Tuning a minibinder against a phage integrase domain

The target was the phage integrase N-terminal SAM-like domain-containing protein from Campylobacterales.

Target sequence: MEVKKKLLDIVREKVRFKHYSISTERTYIHWIKHYIFFHNKKHPIEMGKIQIEEFLTYLAVEKHVAPTTQNQAFSAILFLYKEVLGIDLTNENIQALRAQERKHIPVVLTKDEVKKVIENINGIYNLLNFRT

Starting minibinder: SPVKELVEFLSQFMYKDEIIDLLLENLNDLEKELNEKGDIKGISKEDRERILELIKSFKEYLKEQQQ

The two are predicted to dock like this:
């Protein structure tokens, strides 16, 4: 009878309790999964301002997301902390608002960008090290 | 294996099918970018092809884990 709940199940329940749309639920689940995947070695409760800033910076600088997309990711992560983990980070004045128009880039994958993605998926990382 | 360690870590937060979908999503994005870009700075043409083949093999492995 007792079902072992995953963190994302709790997120879904809280989004639904707030009467948010299914579109919002899908967006929040998407960004929370990617946030956890990006930091893949730490439980979100052990993370905070710094890890959020690193992820949002990654989205802006390396994934080249628009500022509105970066804001969506931020909102989803703040929801995770406040509503699911009971941690209100709005008082921390998180300053990862680097969602300026990035002048940087065309969408050419560099070796460094490939390497970073592969480092989060260890199986492919061995290919780059094998070469060198 | 490093992939098994990643899956075990992520299993604290989401179900196996969600983990596999997340991994496939990231691999599909990488494969797409590697296929769409002509010259990839710092990566030889041979290395790019080898990476693409390993991505395809890894994707097939992950799809088998869903069955």
């Amino acid at each position: 009878m007792e079902v072992k709940k995953k963190l994302l199940d709790i997120v879904r329940e809280k989004v639904r309790f707030k009467h948010y749309s299914i579109s919002t639920e899908r967006t929040y689940i998407h960004w929370i999964k990617h946030y956890i995947f990006f930091h893949n070695k730490k439980h979100p409760i052990e993370m905070g301002k710094i890890q959020i800033e690193e992820f949002l910076t990654y989205l802006a600088v390396e994934k080249h997301v628009a500022p509105t997309t970066q804001n969506q990711a931020f909102s989803a992560i703040l929801f995770l902390y406040k509503e699911v983990l009971g941690i209100d980070l709005t008082n921390e004045n998180i300053q990862a608002l680097r969602a300026q128009e990035r002048k940087h880039i065309p969408v050419v994958l560099t070796k460094d960008e490939v390497k970073k993605v592969i480092e989060n998926i260890n199986g492919i990382y061995n290919l780059l090290n094998f070469r060198t | 294996s490093p992939v098994k360690e990643l899956v075990e870590f992520l299993s604290q937060f989401m179900y196996k099918d969600e983990i596999i979908d997340l991994l496939l999503e990231n691999l599909n994005d990488l494969e797409k970018e590697l296929n769409e870009k002509g010259d990839i700075k710092g990566i030889s043409k041979e290395d790019r092809e080898r990476i693409l083949e390993l991505i395809k093999s890894f994707k097939e492995y992950l799809k088998e884990q869903q069955q």

Every structure and binding change described here was predicted by computer, and none was measured.

The first variant made two changes to the binder, Y15E + L22F, and the predicted outcome for binding was an improvement. Phe22 lay against the target's Lys33, His34 and Phe37, as leucine had, and its broad ring may have covered that patch better. Glu15 gave up tyrosine's hydrogen bond to the target's Asp9 and put a like charge beside it, while the binder's Glu18 gained a salt bridge to the target's Lys33. Neither mutation could be credited alone, and both went into the template, the best design so far.

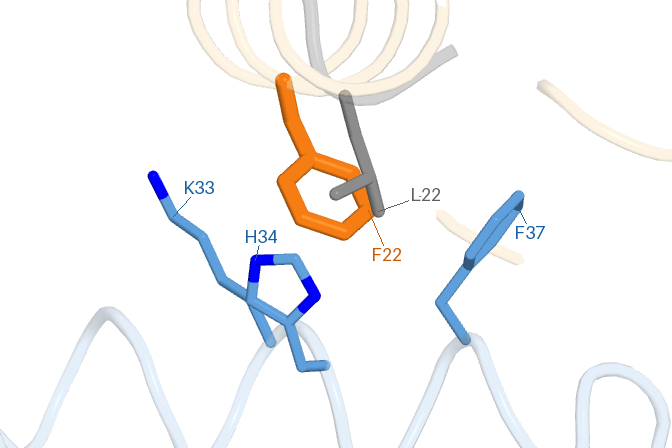
L22F beside the target's Lys33, His34 and Phe37, with the old side chain gray, the new one orange and target residues blue. The close-ups each come from a single predicted structure, whose polar contacts are dashed; the text counts only contacts that most of the models share.

With L6N + L54V engineered into the template, the target was predicted to find it a far looser partner. The binder's Leu6 had rested on the target's Phe37, whereas asparagine only grazed Asn40 and Lys41. In binder helix 3, Leu54 had reached the target's Tyr125, and the shorter valine made no lasting contact. Either loss of hydrophobic packing could have contributed.

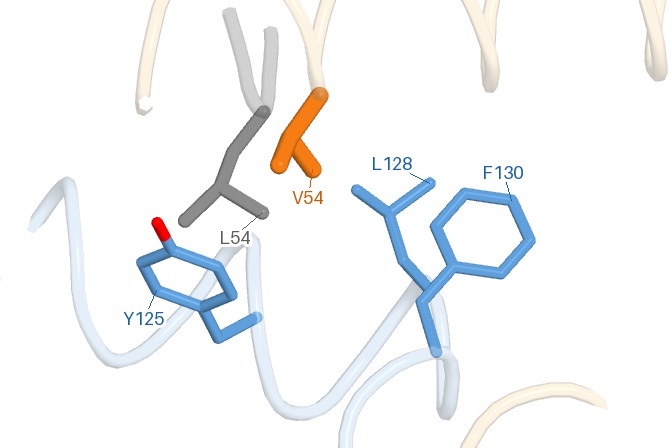
L54V near the target's Tyr125, Leu128 and Phe130.

F9I + E15D + F22T + K41E was predicted to destabilize the complex greatly. The binder's Phe9 had spread across the target's Ile36, Asn40, Lys41 and Lys42, a surface that isoleucine hardly reached. Thr22 kept only the target's Phe37, and the Glu18 salt bridge to Lys33 disappeared. Binder positions 15 and 41 changed little in their contacts, so the two missing rings were the likelier cause.

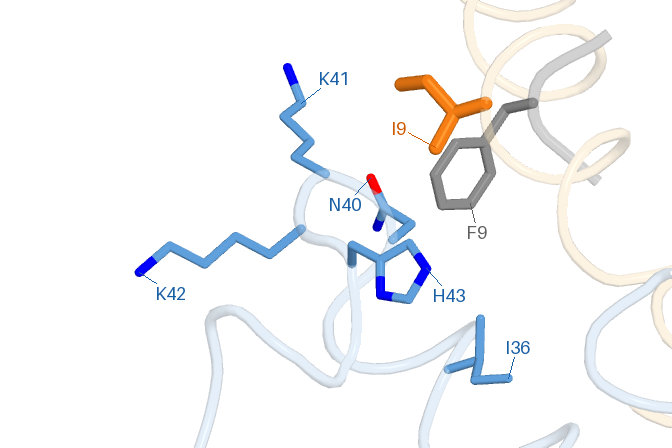
F9I beside the target's Ile36, Asn40, Lys41, Lys42 and His43.

For P2A + V3I + N26V + D47E, the computed binding verdict was an improvement, and this variant became the template. The contacts did not explain the gain: Ala2 and Glu47 had no stable partner, and Ile3 only brushed the target's Gly123. Val26 met the target's Phe37 as asparagine had, though a nonpolar side chain may have suited that ring better.

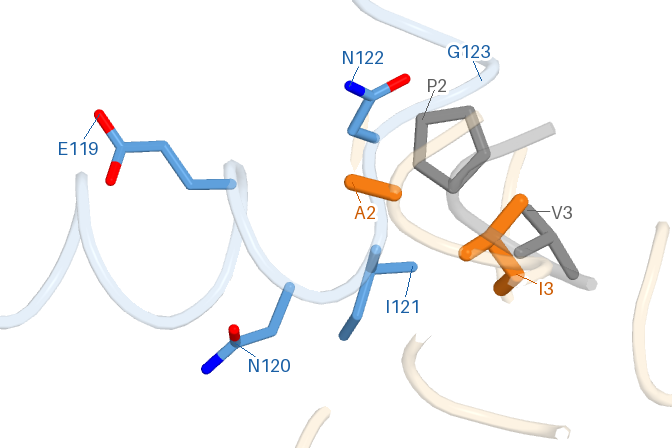
V3I and P2A near target residues Glu119 to Gly123, with the old binder laid onto the new pose.

The binder next received F13L + K37R + F58G, and predicted binding declined sharply. Its Phe13 had nestled among the target's Leu7, Ile36, His43 and Pro44. Leucine kept the backbone hydrogen bond to the target's Leu8 but no longer reached His43 or Pro44. Gly58 lost the contact with the target's Ile124, and glycine also tends to weaken helices. The binder shifted, and a new salt bridge from Arg37 to the target's Glu113 was not enough to compensate.

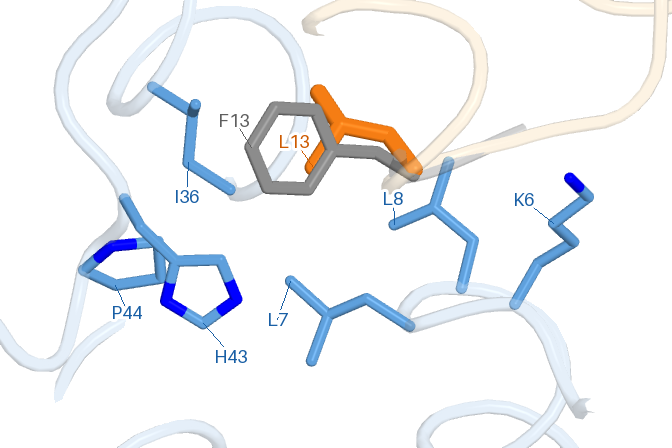
F13L among the target's Leu7, Leu8, Ile36, His43 and Pro44.

Adding L30R + I51Q + S57E gave the target a tighter partner in the prediction, and all three were carried forward. The binder settled into a new position. Where Leu30 had made no lasting contact, arginine lay along the target's Ile124 and Leu128, probably using the hydrocarbon part of its long side chain. Gln51 also met Leu128, while Glu57 stayed clear. Elsewhere, the binder's Ala2 picked up the target's Phe130, and its Arg50 formed a hydrogen bond to Asn129.

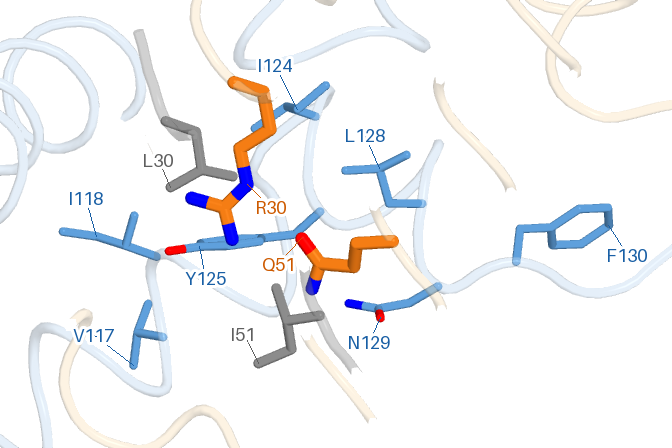
L30R and I51Q near the target's Ile124, Tyr125, Leu128, Asn129 and Phe130.

The modelled outcome of A2Q + F22Q + R50N was a much less stable complex. The binder could not be placed reliably, so only the old contacts offered clues. Ala2 had touched the target's Phe130, Phe22 had covered Lys33, His34 and Phe37, and Arg50 had hydrogen-bonded to Asn129 and the Leu128 backbone. A polar glutamine was plausibly a poor replacement for the ring at 22.

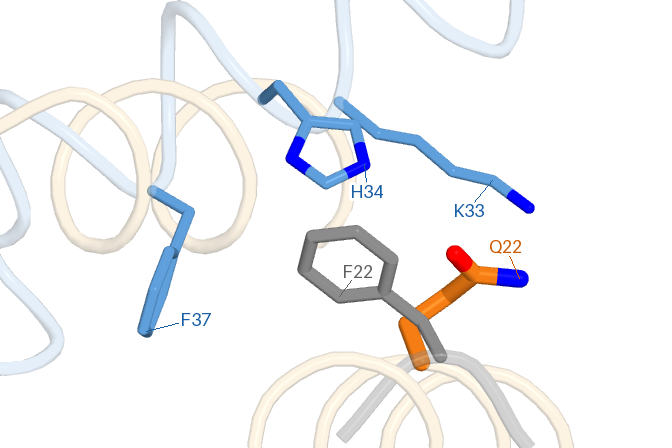
F22Q beside the target's Lys33, His34 and Phe37, with the variant laid onto the earlier design's pose.

The predicted verdict on Q12Y + M14Q + Q51Y was much worse binding, again without a trustworthy binding mode. The binder's Gln12 had been marginal, but Met14 had lain against the target's Leu8 and Lys33, where glutamine would offer less nonpolar surface. Tyrosine at 51 may also have been too bulky beside the target's Leu128.

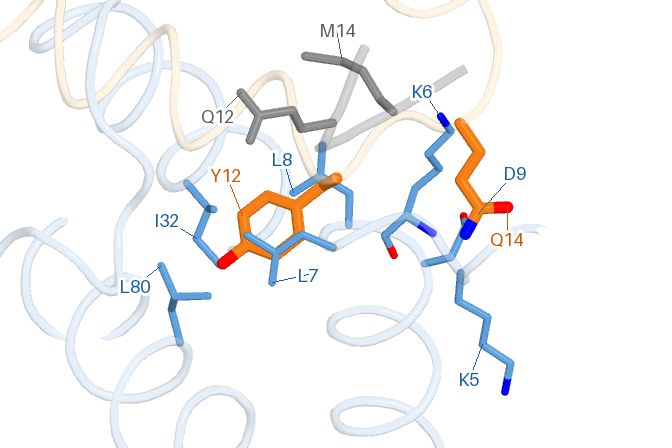
M14Q and Q12Y near target residues Lys5 to Asp9, with the variant laid onto the earlier design's pose.

Another variant introduced R30I + E47T, and the expected result for binding was a decline. Ile30 touched the target's Ile121 in place of Ile124 and Leu128, the binder moved, and its Arg50 lost its hydrogen bonds. Since Glu47 had only skimmed the target's Asn129, position 30 was the likelier cause. Hydrophobic character alone did not seem sufficient there.

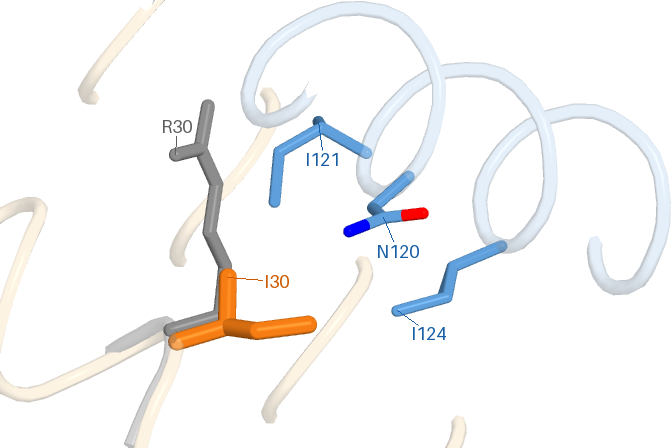
R30I near the target's Asn120, Ile121 and Ile124, with the old binder laid onto the new pose.

Built into the template, M14N + R30M + Q51W made a far looser predicted partner, with no dependable placement on the target. Asparagine was shorter and more polar than the methionine that had met the target's Leu8 and Lys33. The other two mutations both altered residues touching the target's Leu128, and tryptophan may have crowded that spot, but the effects could not be separated.

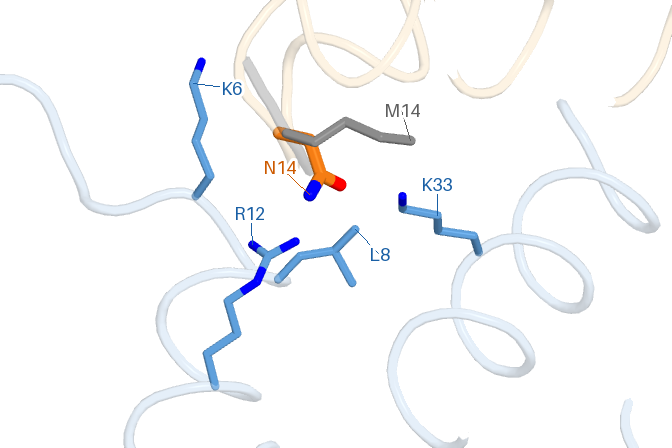
M14N near the target's Lys6, Leu8, Arg12 and Lys33, with the variant laid onto the earlier design's pose.

I20A + F22L + Q51I destabilized the modelled complex. Binder position 20 was off the interface before and after. Leu22 retained the ring's neighbors, but the binder's Glu18 lost its salt bridge to the target's Lys33, which the starting design with Leu22 had also lacked. Ile51 traded the target's Leu128 for Ile118, and the shifted pose brought the binder's Arg30 near the like-charged Lys63 of the target.

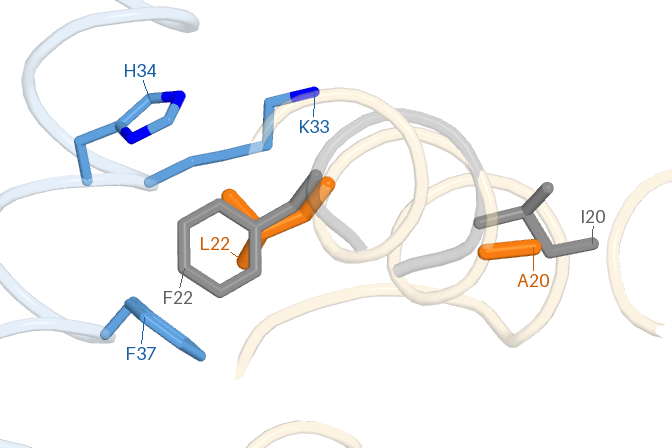
F22L and I20A with the target's Lys33, His34 and Phe37, the old binder laid onto the new pose.

For S1N + A2V + F13V + L23W, predicted binding worsened greatly, and no convincing complex emerged. The binder's Ser1 had been free, while Ala2 had touched the target's Phe130 and Leu23 its Phe37. Larger residues may have fitted poorly at those two contacts, and valine was probably too small for the site Phe13 had filled.

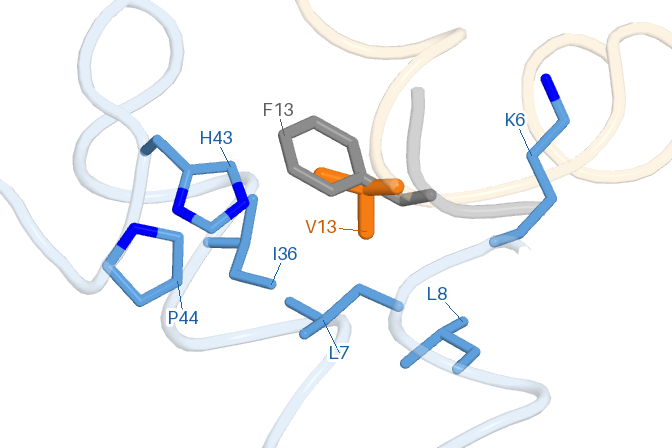
F13V among the target's Leu7, Leu8, Ile36, His43 and Pro44.

The binder was then given L6N + E46K + F58S, and predicted binding was essentially unchanged, so the template stayed. Asn6 left the target's Phe37 but kept Leu127 and hydrogen-bonded to Asn126. Lys46 made no contact, and Ser58 gave up the ring's packing on the target's Leu127 and Leu128. New contacts from the binder's Ala2 and Leu27 to Leu127 may have made up for it. This tolerance of Asn6 cast suspicion on L54V in the earlier pairing, although the pose had since changed.

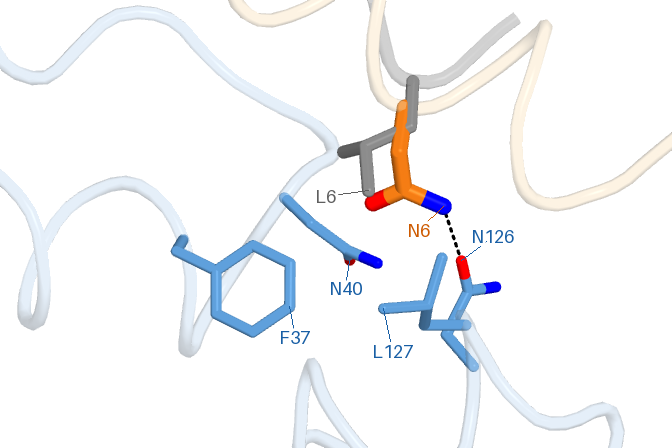
L6N near the target's Phe37, Asn40, Asn126 and Leu127.

With F9D + S11W + F13V, the target was expected to find the binder a far looser partner, and its position became uncertain. Both rings on the binder's first helix were gone, and aspartate put a charge where Phe9 had met the target's Ile36. Ser11 had made a backbone hydrogen bond to the target's Lys6, which a bulky tryptophan might have disturbed.

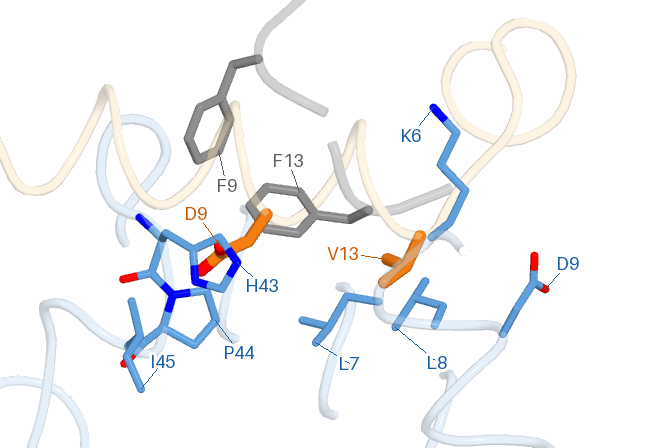
F13V and F9D near the target's Leu7, Leu8, His43 and Pro44, with the variant laid onto the earlier design's pose.

S1L + F13T + R50E was computed to destabilize the complex severely. Leu1 stayed off the target, and Glu50 made none of arginine's hydrogen bonds. Thr13 preserved the backbone pairing with the target's Leu7 and Leu8 but, like leucine earlier, missed His43 and Pro44. Backbone pairing apparently could not stand in for the ring.

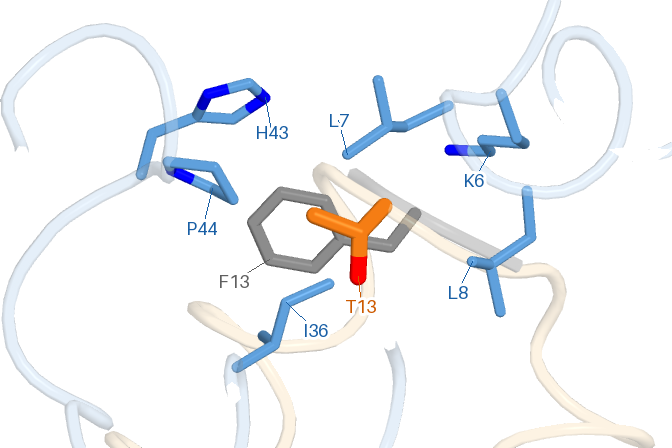
F13T among the target's Leu7, Leu8, Ile36, His43 and Pro44.

The binding verdict for E5K + L6N + Q51M + F58S was steady in the prediction, and the template was retained. Lys5 made no contact, while Asn6 touched the target's Phe37 and Phe130 and hydrogen-bonded to Asn40. Flexible Met51 reached the target's Ile124 as well as Leu128, perhaps offsetting the loss of the binder's Phe58. Arg50 lost its hydrogen bonds with no net penalty, suggesting that they were dispensable.

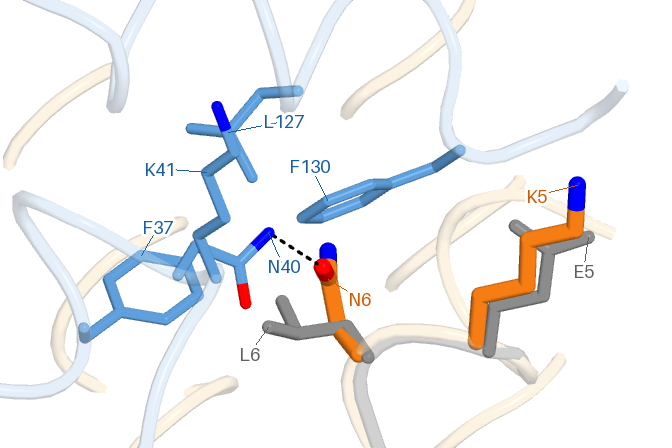
L6N and E5K near the target's Phe37, Asn40, Lys41, Leu127 and Phe130.

The best design overall carried P2A + V3I + Y15E + L22F + N26V + L30R + D47E + I51Q + S57E. It was predicted to bind far better than the starting design, with a confidently modelled interface.

Final sequence: SAIKELVEFLSQFMEKDEIIDFLLEVLNDREKELNEKGDIKGISKEERERQLELIKEFKEYLKEQQQ

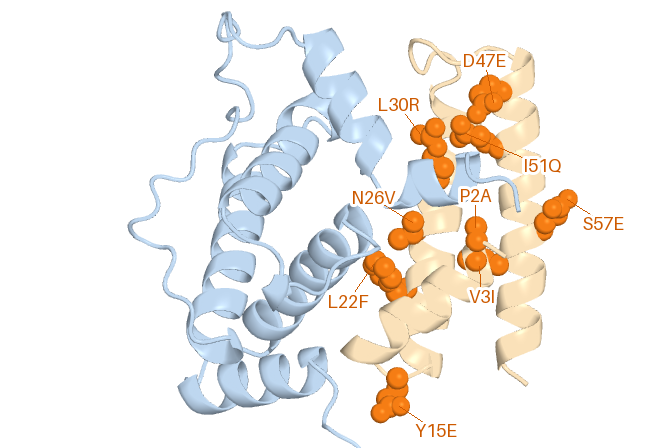
The whole final complex, with the target pale blue, the binder pale orange and side chains that differ from the start as orange spheres.

Because mutations always came in groups, the lessons for single positions are inferences. The predictions most consistently favored Phe13 on the binder, filling the site formed by the target's Leu7, Ile36, His43 and Pro44 while its backbone paired with Leu7 and Leu8. They also favored aromatic Phe9 across the target's Ile36 and Asn40 to Lys42, and nonpolar Met14 against Leu8 and Lys33. On binder helix 2, they preferred Phe22, Leu23 and Val26 around the target's Phe37, with acidic Glu18 bridging to Arg12 and Lys33.

Around the target's Ile124 and Leu128, the predictions favored long, flexible binder side chains: arginine at 30, glutamine or methionine at 51, and the original leucine at 54. Asparagine at 6 and serine at 58 were tolerated together but brought no gain. The changes to avoid, on this computed evidence, were smaller residues at 9, 13 or 22, polar amides at 14, isoleucine at 30 or 51, and bulky rings at 51.